A binder for this site on methylmalonyl-CoA mutase faces a mixed chemical problem. It has to cover small hydrophobic patches on two helices and a loop, while accommodating nearby arginine, lysine and aspartate side chains that are costly to take out of water.

Target sequence: MSDNNLNKIRVLIAKPGLDGHDRGAKVVARALRDAGFEVIYTGLRQTPEMIVESAIQEDVDAIGLSLLSGAHMTIFPRVRKLMDENGLEDVILFGGGIISESDAKILKEQYGVAGVFGPGTLMSTIIDFLKDELRKRGKLPPEEPAAAESTDEAKEA

Starting minibinder, 66 residues: NEFDTEDQKAIKEAISLPGRYKMGPIFKRIYEKNKSKFESSYDFLQWVMDFDFISDEIFDEIMDNL

The predicted pose of the binder on its target:
């Protein structure tokens, strides 16, 4: 069920590097759209320069990078640098791929990557992350207390 | 051995006769039979996306049926 407060929020989903497989990015994009976000999917083989140019043109609130290759320690820092040079400091930078905990820590602490997600991360985890980051930036109203009390029946499985 | 016998047969038929048998409805049925194993259809799709026998075009069909 979509959240009507999300329809003003634009999320760019990009697949940088030479990786030709975009199924994961498509699933994330579809899930975010169904949750109510406005999603821009740039397609395959986007350079960091192309990604940041698209983010400016579309006036996005978040940039998500879908990486299956091991290039995360090159791509995330370059995108962060370009974002900072172009006034996008408040835009959420996040992404996923096969990324070690030590590399994820570096990306978060040194390059302002708000969220790093491994294979098999539940889609609800990514959606909740985006909502929380948007709330911190004043782009969504505070979470209602009833949502924090819900019981997740899937945890019994 | 990710699929039961019935589902394996349906998949093989759809590979052999793609104009007659469609993967989208087949995988919708597989999802519905296994719904308790996945938090959402998106998590099911994340599981499906790793199968090499599924082309990108067929994956899009599966996603559109869910």
């Amino acid at each position: 069920m979509s959240d009507n407060n999300l329809n003003k929020i634009r999320v760019l989903i990009a697949k940088p590097g030479l990786d030709g497989h975009d199924r994961g990015a498509k699933v994330v994009a579809r899930a975010l759209r169904d949750a109510g976000f406005e999603v821009i999917y740039t397609g395959l083989r986007q350079t960091p320069e192309m990604i940041v140019e698209s983010a400016i043109q579309e006036d996005v609130d978040a940039i998500g990078l879908s990486l299956l290759s091991g290039a995360h320690m090159t791509i995330f820092p370059r995108v962060r640098k370009l974002m900072d040079e172009n006034g996008l400091e408040d835009v959420i930078l996040f992404g996923g791929g096969i990324i070690s905990e030590s590399d994820a820590k570096i990306l978060k602490e040194q390059y302002g990557v708000a969220g790093v997600f491994g294979p098999g991360t539940l889609m609800s985890t990514i959606i909740d992350f985006l909502k929380d980051e948007l709330r911190k930036r004043g782009k969504l109203p505070p979470e209602e207390p009833a949502a924090a009390e819900s019981t997740d029946e899937a945890k019994e499985a | 051995n990710e699929f039961d016998t019935e589902d394996q047969k349906a998949i093989k038929e759809a590979i052999s006769l793609p104009g007659r048998y469609k993967m989208g409805p087949i995988f919708k049925r597989i999802y519905e039979k296994n719904k308790s194993k996945f938090e959402s259809s998106y998590d099911f799709l994340q599981w499906v996306m790793d199968f090499d026998f599924i082309s990108d075009e067929i994956f899009d069909e599966i996603m559109d049926n869910l």

All structures and binding effects described here are computed predictions, not measurements. Target residues are always labelled as such; the rest belong to the binder.

Initially, binder helix 3 lays Y42, L45, Q46 and M49 across a surface that includes target G24, V27, A31 and M123, while E39 and D43 meet target L122. On helix 4, F59 and M63 contact target V27, and D56 and D60 form salt bridges with target R23 and K26, respectively. Each candidate is made from, and compared with, the best design so far, called the current lead.

## Candidate 1: V48E

V48E likely disfavors complex formation strongly. V48, on helix 3, has no lasting target contact, and the variant cannot be placed reliably on the target. Glutamate may disrupt the binder's own packing by putting charge in a hydrophobic position.

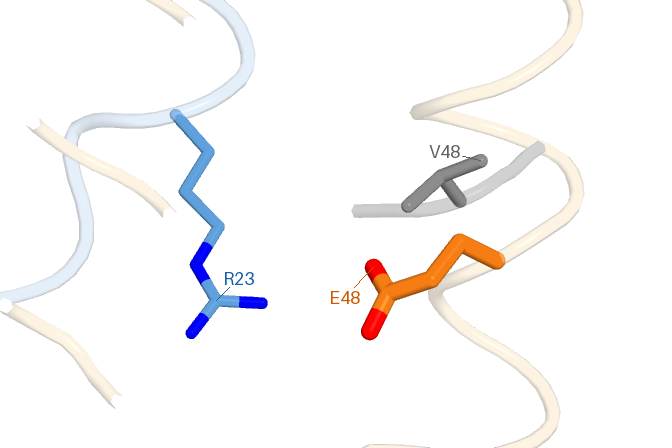
V48E is overlaid on the earlier pose near target R23, with the old side chain gray, the new one orange and the target blue. Only one of the repeated predictions is pictured each time, with dashes for its possible hydrogen bonds; some don't hold up in repeat predictions, and the text doesn't count them.

## Candidate 2: D43Y+D56A+F59Y+D60Y

This variant is annotated as sharply lowering predicted affinity. It removes both acids that pair with target R23 and K26, along with D43, which hydrogen-bonds to the backbone of target M123. No dependable binding mode emerges. Lost polar anchors are a plausible cause, although the substitutions cannot be judged separately.

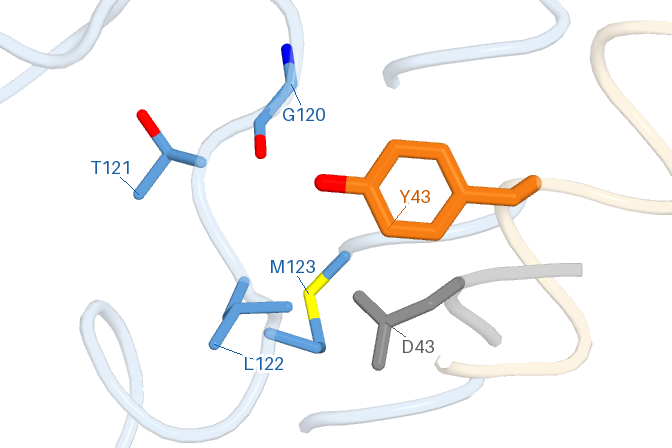
D43Y is overlaid on the earlier pose beside target T121, L122 and M123.

## Candidate 3: E39K

In the computational screen, E39K is predicted to weaken binding. The loop glutamate rests against target L122 and hydrogen-bonds to target S124, whereas lysine only grazes that leucine. A lysine side chain cannot accept a hydrogen bond from serine, which may explain the loss.

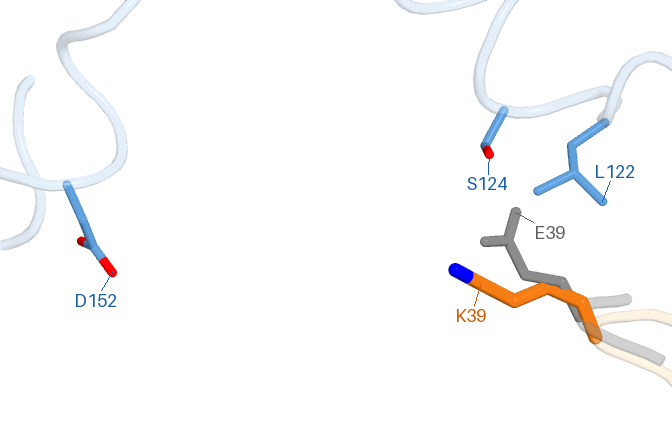
E39K is shown with target L122 and S124.

## Candidate 4: Q46M

With Q46M, the modelled binder appears to hold the target more tightly. Glutamine at this helix 3 position contacts only target M123; methionine also reaches target G24 and V27. A flexible, nonpolar chain probably suits this patch better than an amide that needs hydrogen-bond partners. Q46M is carried forward.

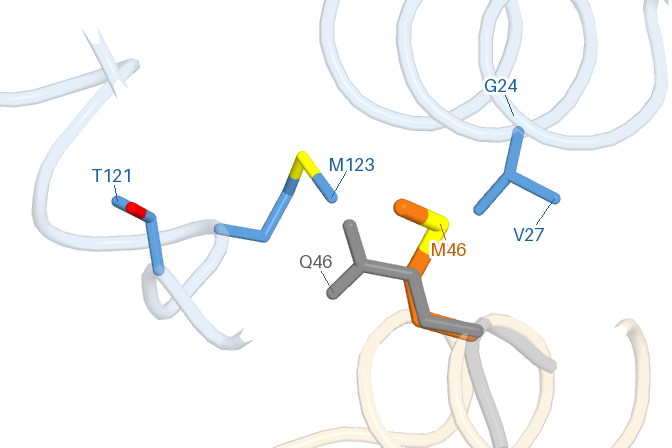
Q46M is shown with target G24, V27 and M123.

## Candidate 5: F51M+D60P

Given F51M+D60P, the variant is expected to fall short of the current lead. Position 60 loses its salt bridge to target K26, loop position 51 loses a glancing contact with target R23, and the S55 backbone releases that arginine. Proline may also distort helix 4, though neither substitution is tested alone.

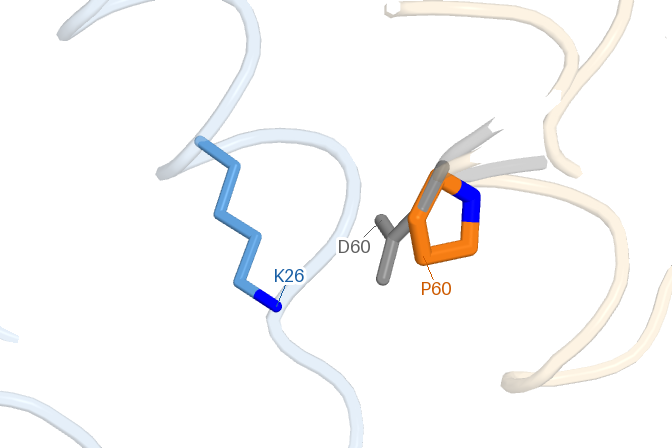
D60P is shown with target K26.

## Candidate 6: S55Q+F59Y

S55Q+F59Y likely disfavors the modelled complex. Tyrosine keeps phenylalanine's contacts with target R23 and V27, but loop position 55 loses its backbone hydrogen bond to target R23, and M49 no longer meets target G24. Either substitution could be shifting the local fit.

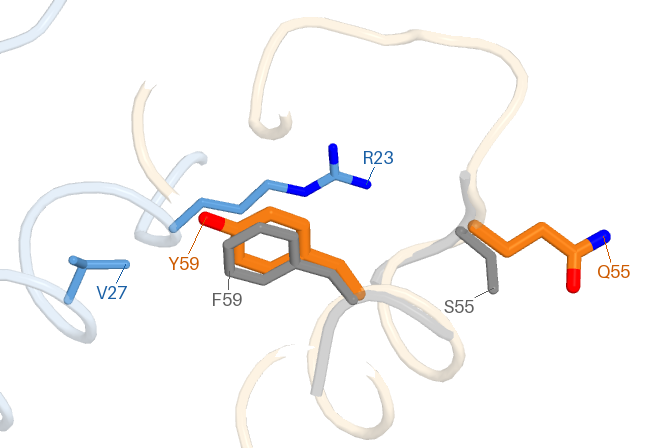
F59Y and S55Q are shown with target R23 and V27.

## Candidate 7: S40E+S55E

Variant S40E+S55E is annotated as strongly affinity-lowering in the prediction. Loop position 40 stays clear of the target. Position 55 loses its backbone hydrogen bond to target R23 while F51 gains one, and E55 forms no salt bridge. These modest changes do not explain so large a drop.

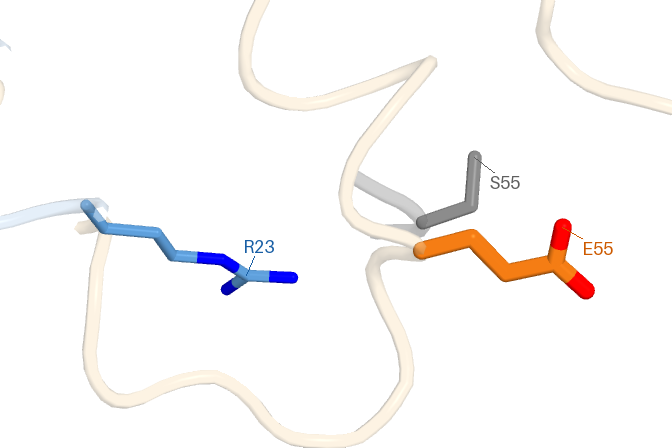
S55E is shown with target R23.

## Candidate 8: D43G+I54K

D43G+I54K is predicted to weaken binding greatly. Glycine gives up the packing against target L122 and the hydrogen bond to the backbone of target M123. Target R23 loses its backbone partners at binder positions 54 and 55, while gaining F51. Disturbing both regions together may account for the large effect.

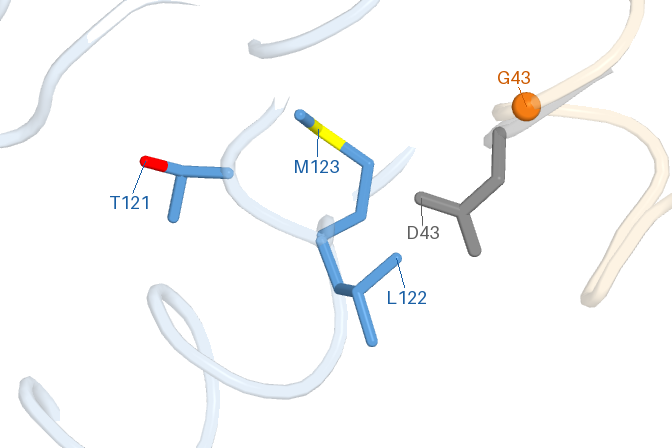
D43G is shown with target T121, L122 and M123.

## Candidate 9: S41K+S55T

With S41K+S55T, the binder appears to bind more tightly in the model. The contacts do not say why: K41, on helix 3, brings positive charge near target R30, ordinarily a repulsion, and T55 merely brushes target R23 where S55 made a backbone hydrogen bond. Both substitutions join the current lead.

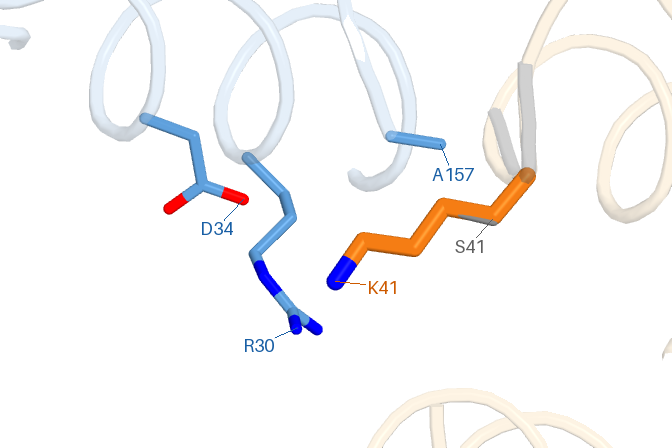
S41K is shown with target R30 and D34.

## Candidate 10: E39I

Given E39I, binding is expected to fall below that of the current lead. Isoleucine still touches target L122 but cannot hydrogen-bond to target S124. D43 also loses its bond to target M123, and M63 its packing against target R30. New links from K41 to target D34 and from T55 to target R23 apparently do not compensate. Together with E39K, this suggests that the glutamate's hydrogen bond matters.

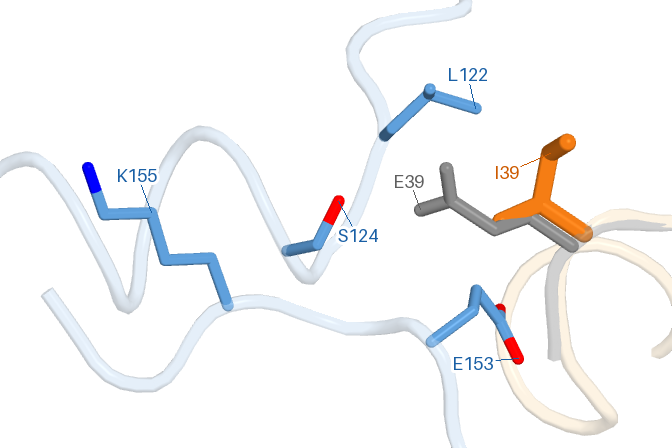
E39I is shown with target L122 and S124.

## Candidate 11: Y42M+M46Q+I54Q+M63W

This combination likely disfavors complex formation severely, and its predicted placement is uncertain. It removes the Y42 ring that lies against target R30, A31 and M123, and the hydrogen bond to target D34. It also reverses Q46M, alters the loop and enlarges position 63 beside target K26 and V27. Any of these could contribute.

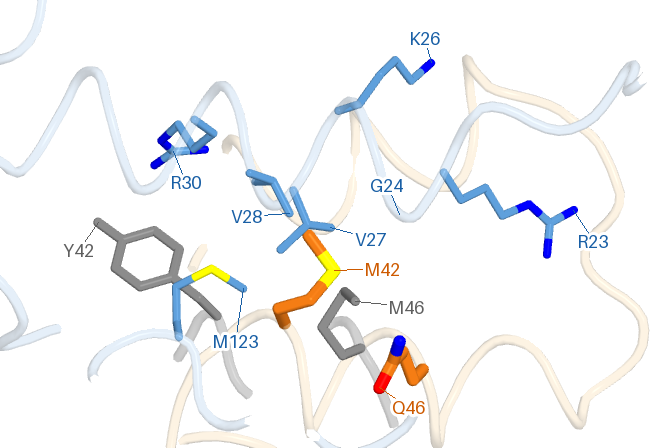
Y42M and M46Q are overlaid on the earlier pose near target G24, V27, R30 and M123.

## Candidate 12: S36D

Variant S36D is annotated as roughly preserving predicted affinity. Neither side chain at this helix 2 position engages the target, so the added charge probably has little to act on. The current lead is retained.

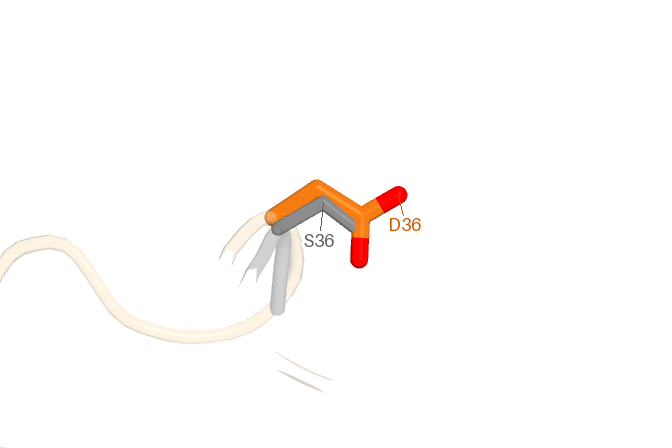
S36D is shown with no target residue close enough to draw.

## Candidate 13: Y31V+Y42R+I54Y+F59M

The screen predicts that this set weakens binding substantially, and it yields no trustworthy arrangement of the complex. Aromatic side chains at positions 42 and 59 leave the interface, and the new arginine could repel target R30. Y31V, away from the target on helix 2, might affect the fold. The individual effects remain unresolved.

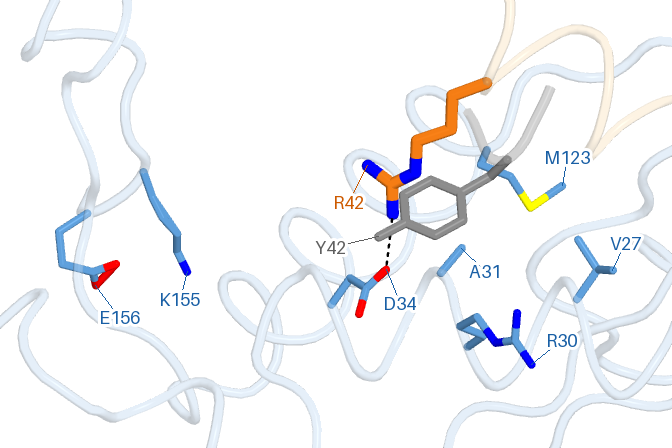
Y42R is shown with target R30, A31, D34 and M123.

## Candidate 14: M49S+I62V

With M49S+I62V, the modelled binder appears to bind about as tightly. S49 keeps the packing and backbone hydrogen bond with target R23 but loses target G24; position 62 stays off the interface. New backbone bonds, from F51 to target R23 and from L66 to target R30, may offset the loss. The current lead is unchanged.

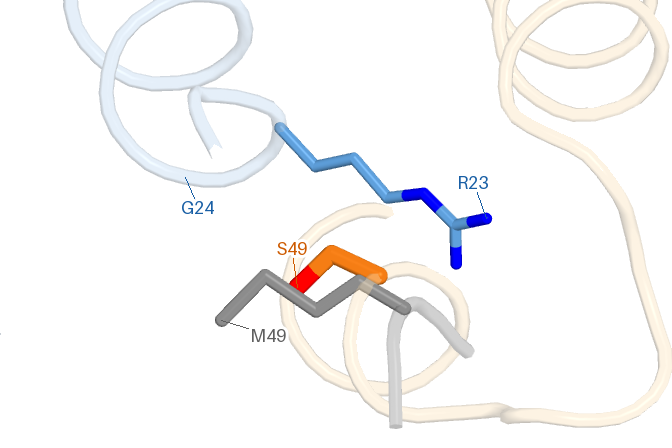
M49S is shown with target R23 and G24.

## Candidate 15: K41W+D43V+M46Y+L66Y

Given these substitutions, the variant is expected to fall far short of the current lead, with no reliable docked structure. V43 cannot reproduce aspartate's hydrogen bond to target M123, and Y46 may be too bulky against target G24 and V27. The new rings at positions 41 and 66, near target R30, could also contribute.

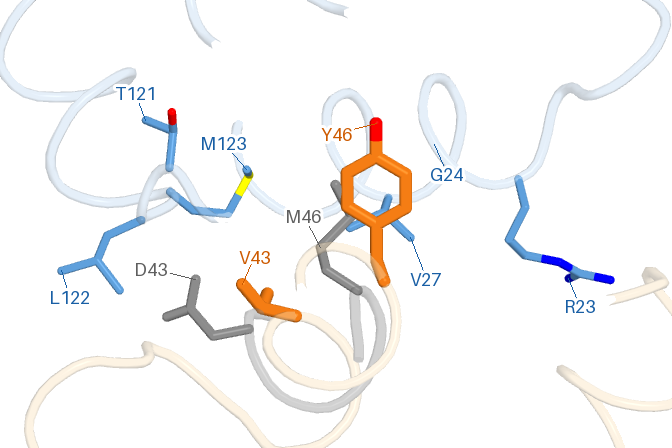
M46Y and D43V are shown with target G24, V27, L122 and M123.

## Candidate 16: N1S

N1S likely leaves complex formation essentially unaffected. The binder's first residue makes no persistent target contact as either asparagine or serine, and the current lead stands.

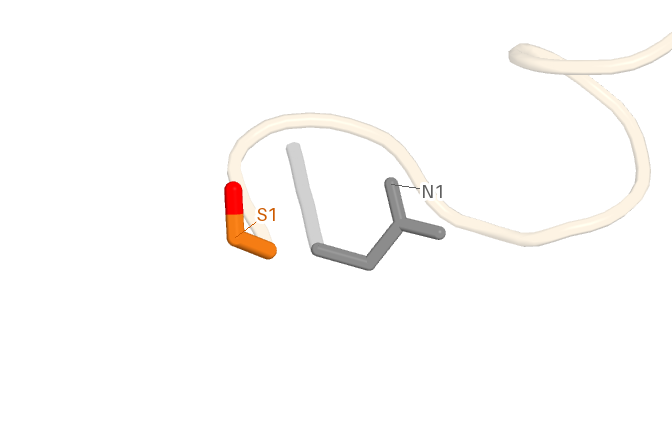
N1S is shown with no target residue within drawing range.

## Candidate 17: N1S+L17Q+M49S+D50G

This variant is annotated as enhancing predicted affinity, and becomes the current lead. Positions 1, 17 and 50 do not engage the target before or after. S49 holds target R23 but lets go of target G24, while the F51 and L66 backbones gain bonds to target R23 and R30, respectively.

Those same contacts bring no net gain in candidate 14, and N1S alone is neutral. L17Q in a loop or D50G in helix 3 may therefore act through the binder's own conformation, but the contacts cannot settle this.

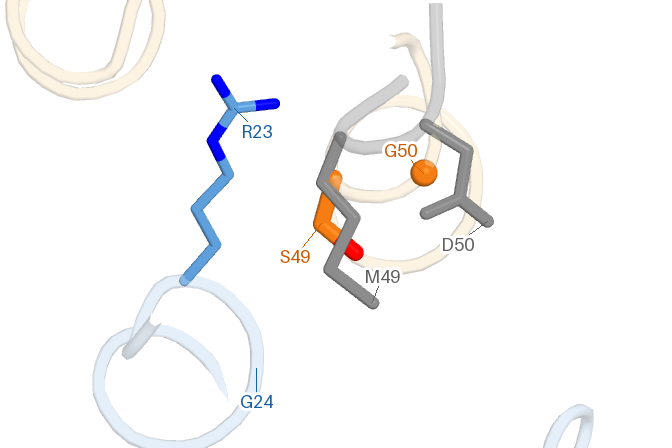
M49S and D50G are shown with target R23 and G24.

## What the predictions favor

The best design overall is candidate 17, which carries N1S+L17Q+S41K+Q46M+M49S+D50G+S55T. It is predicted to bind far better than the starting design, with a confidently modelled interface.

Final sequence: SEFDTEDQKAIKEAISQPGRYKMGPIFKRIYEKNKSKFESKYDFLMWVSGFDFITDEIFDEIMDNL

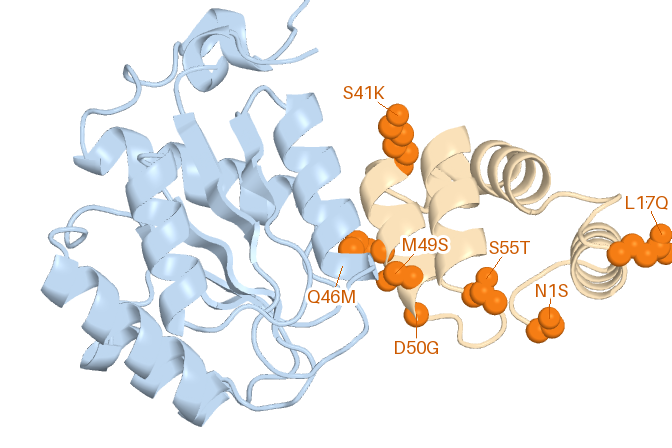
The final complex is shown with the target pale blue, the binder pale orange and the side chains that differ from the start as orange spheres.

The predictions favor a nonpolar center around target V27, built from L45, M46, F59 and M63. Methionine at position 46 is the only improvement isolated by a single substitution. Beside it, Y42 combines aromatic packing with a hydrogen bond to target D34.

Around that center, they favor acids with specific partners: E39 for target S124, D43 for the backbone of target M123, D56 for target R23 and D60 for target K26. Only E39 is tested alone, so the case for the others is less certain. Target R23 is also held by the binder backbone at positions 49, 51 and 54, where the shape of the chain may matter as much as the side chains.

The predictions argue against charge at position 48, lysine or isoleucine at 39, and combinations that strip the acidic anchors, replace Y42, or put proline at 60 or a long polar side chain at 55.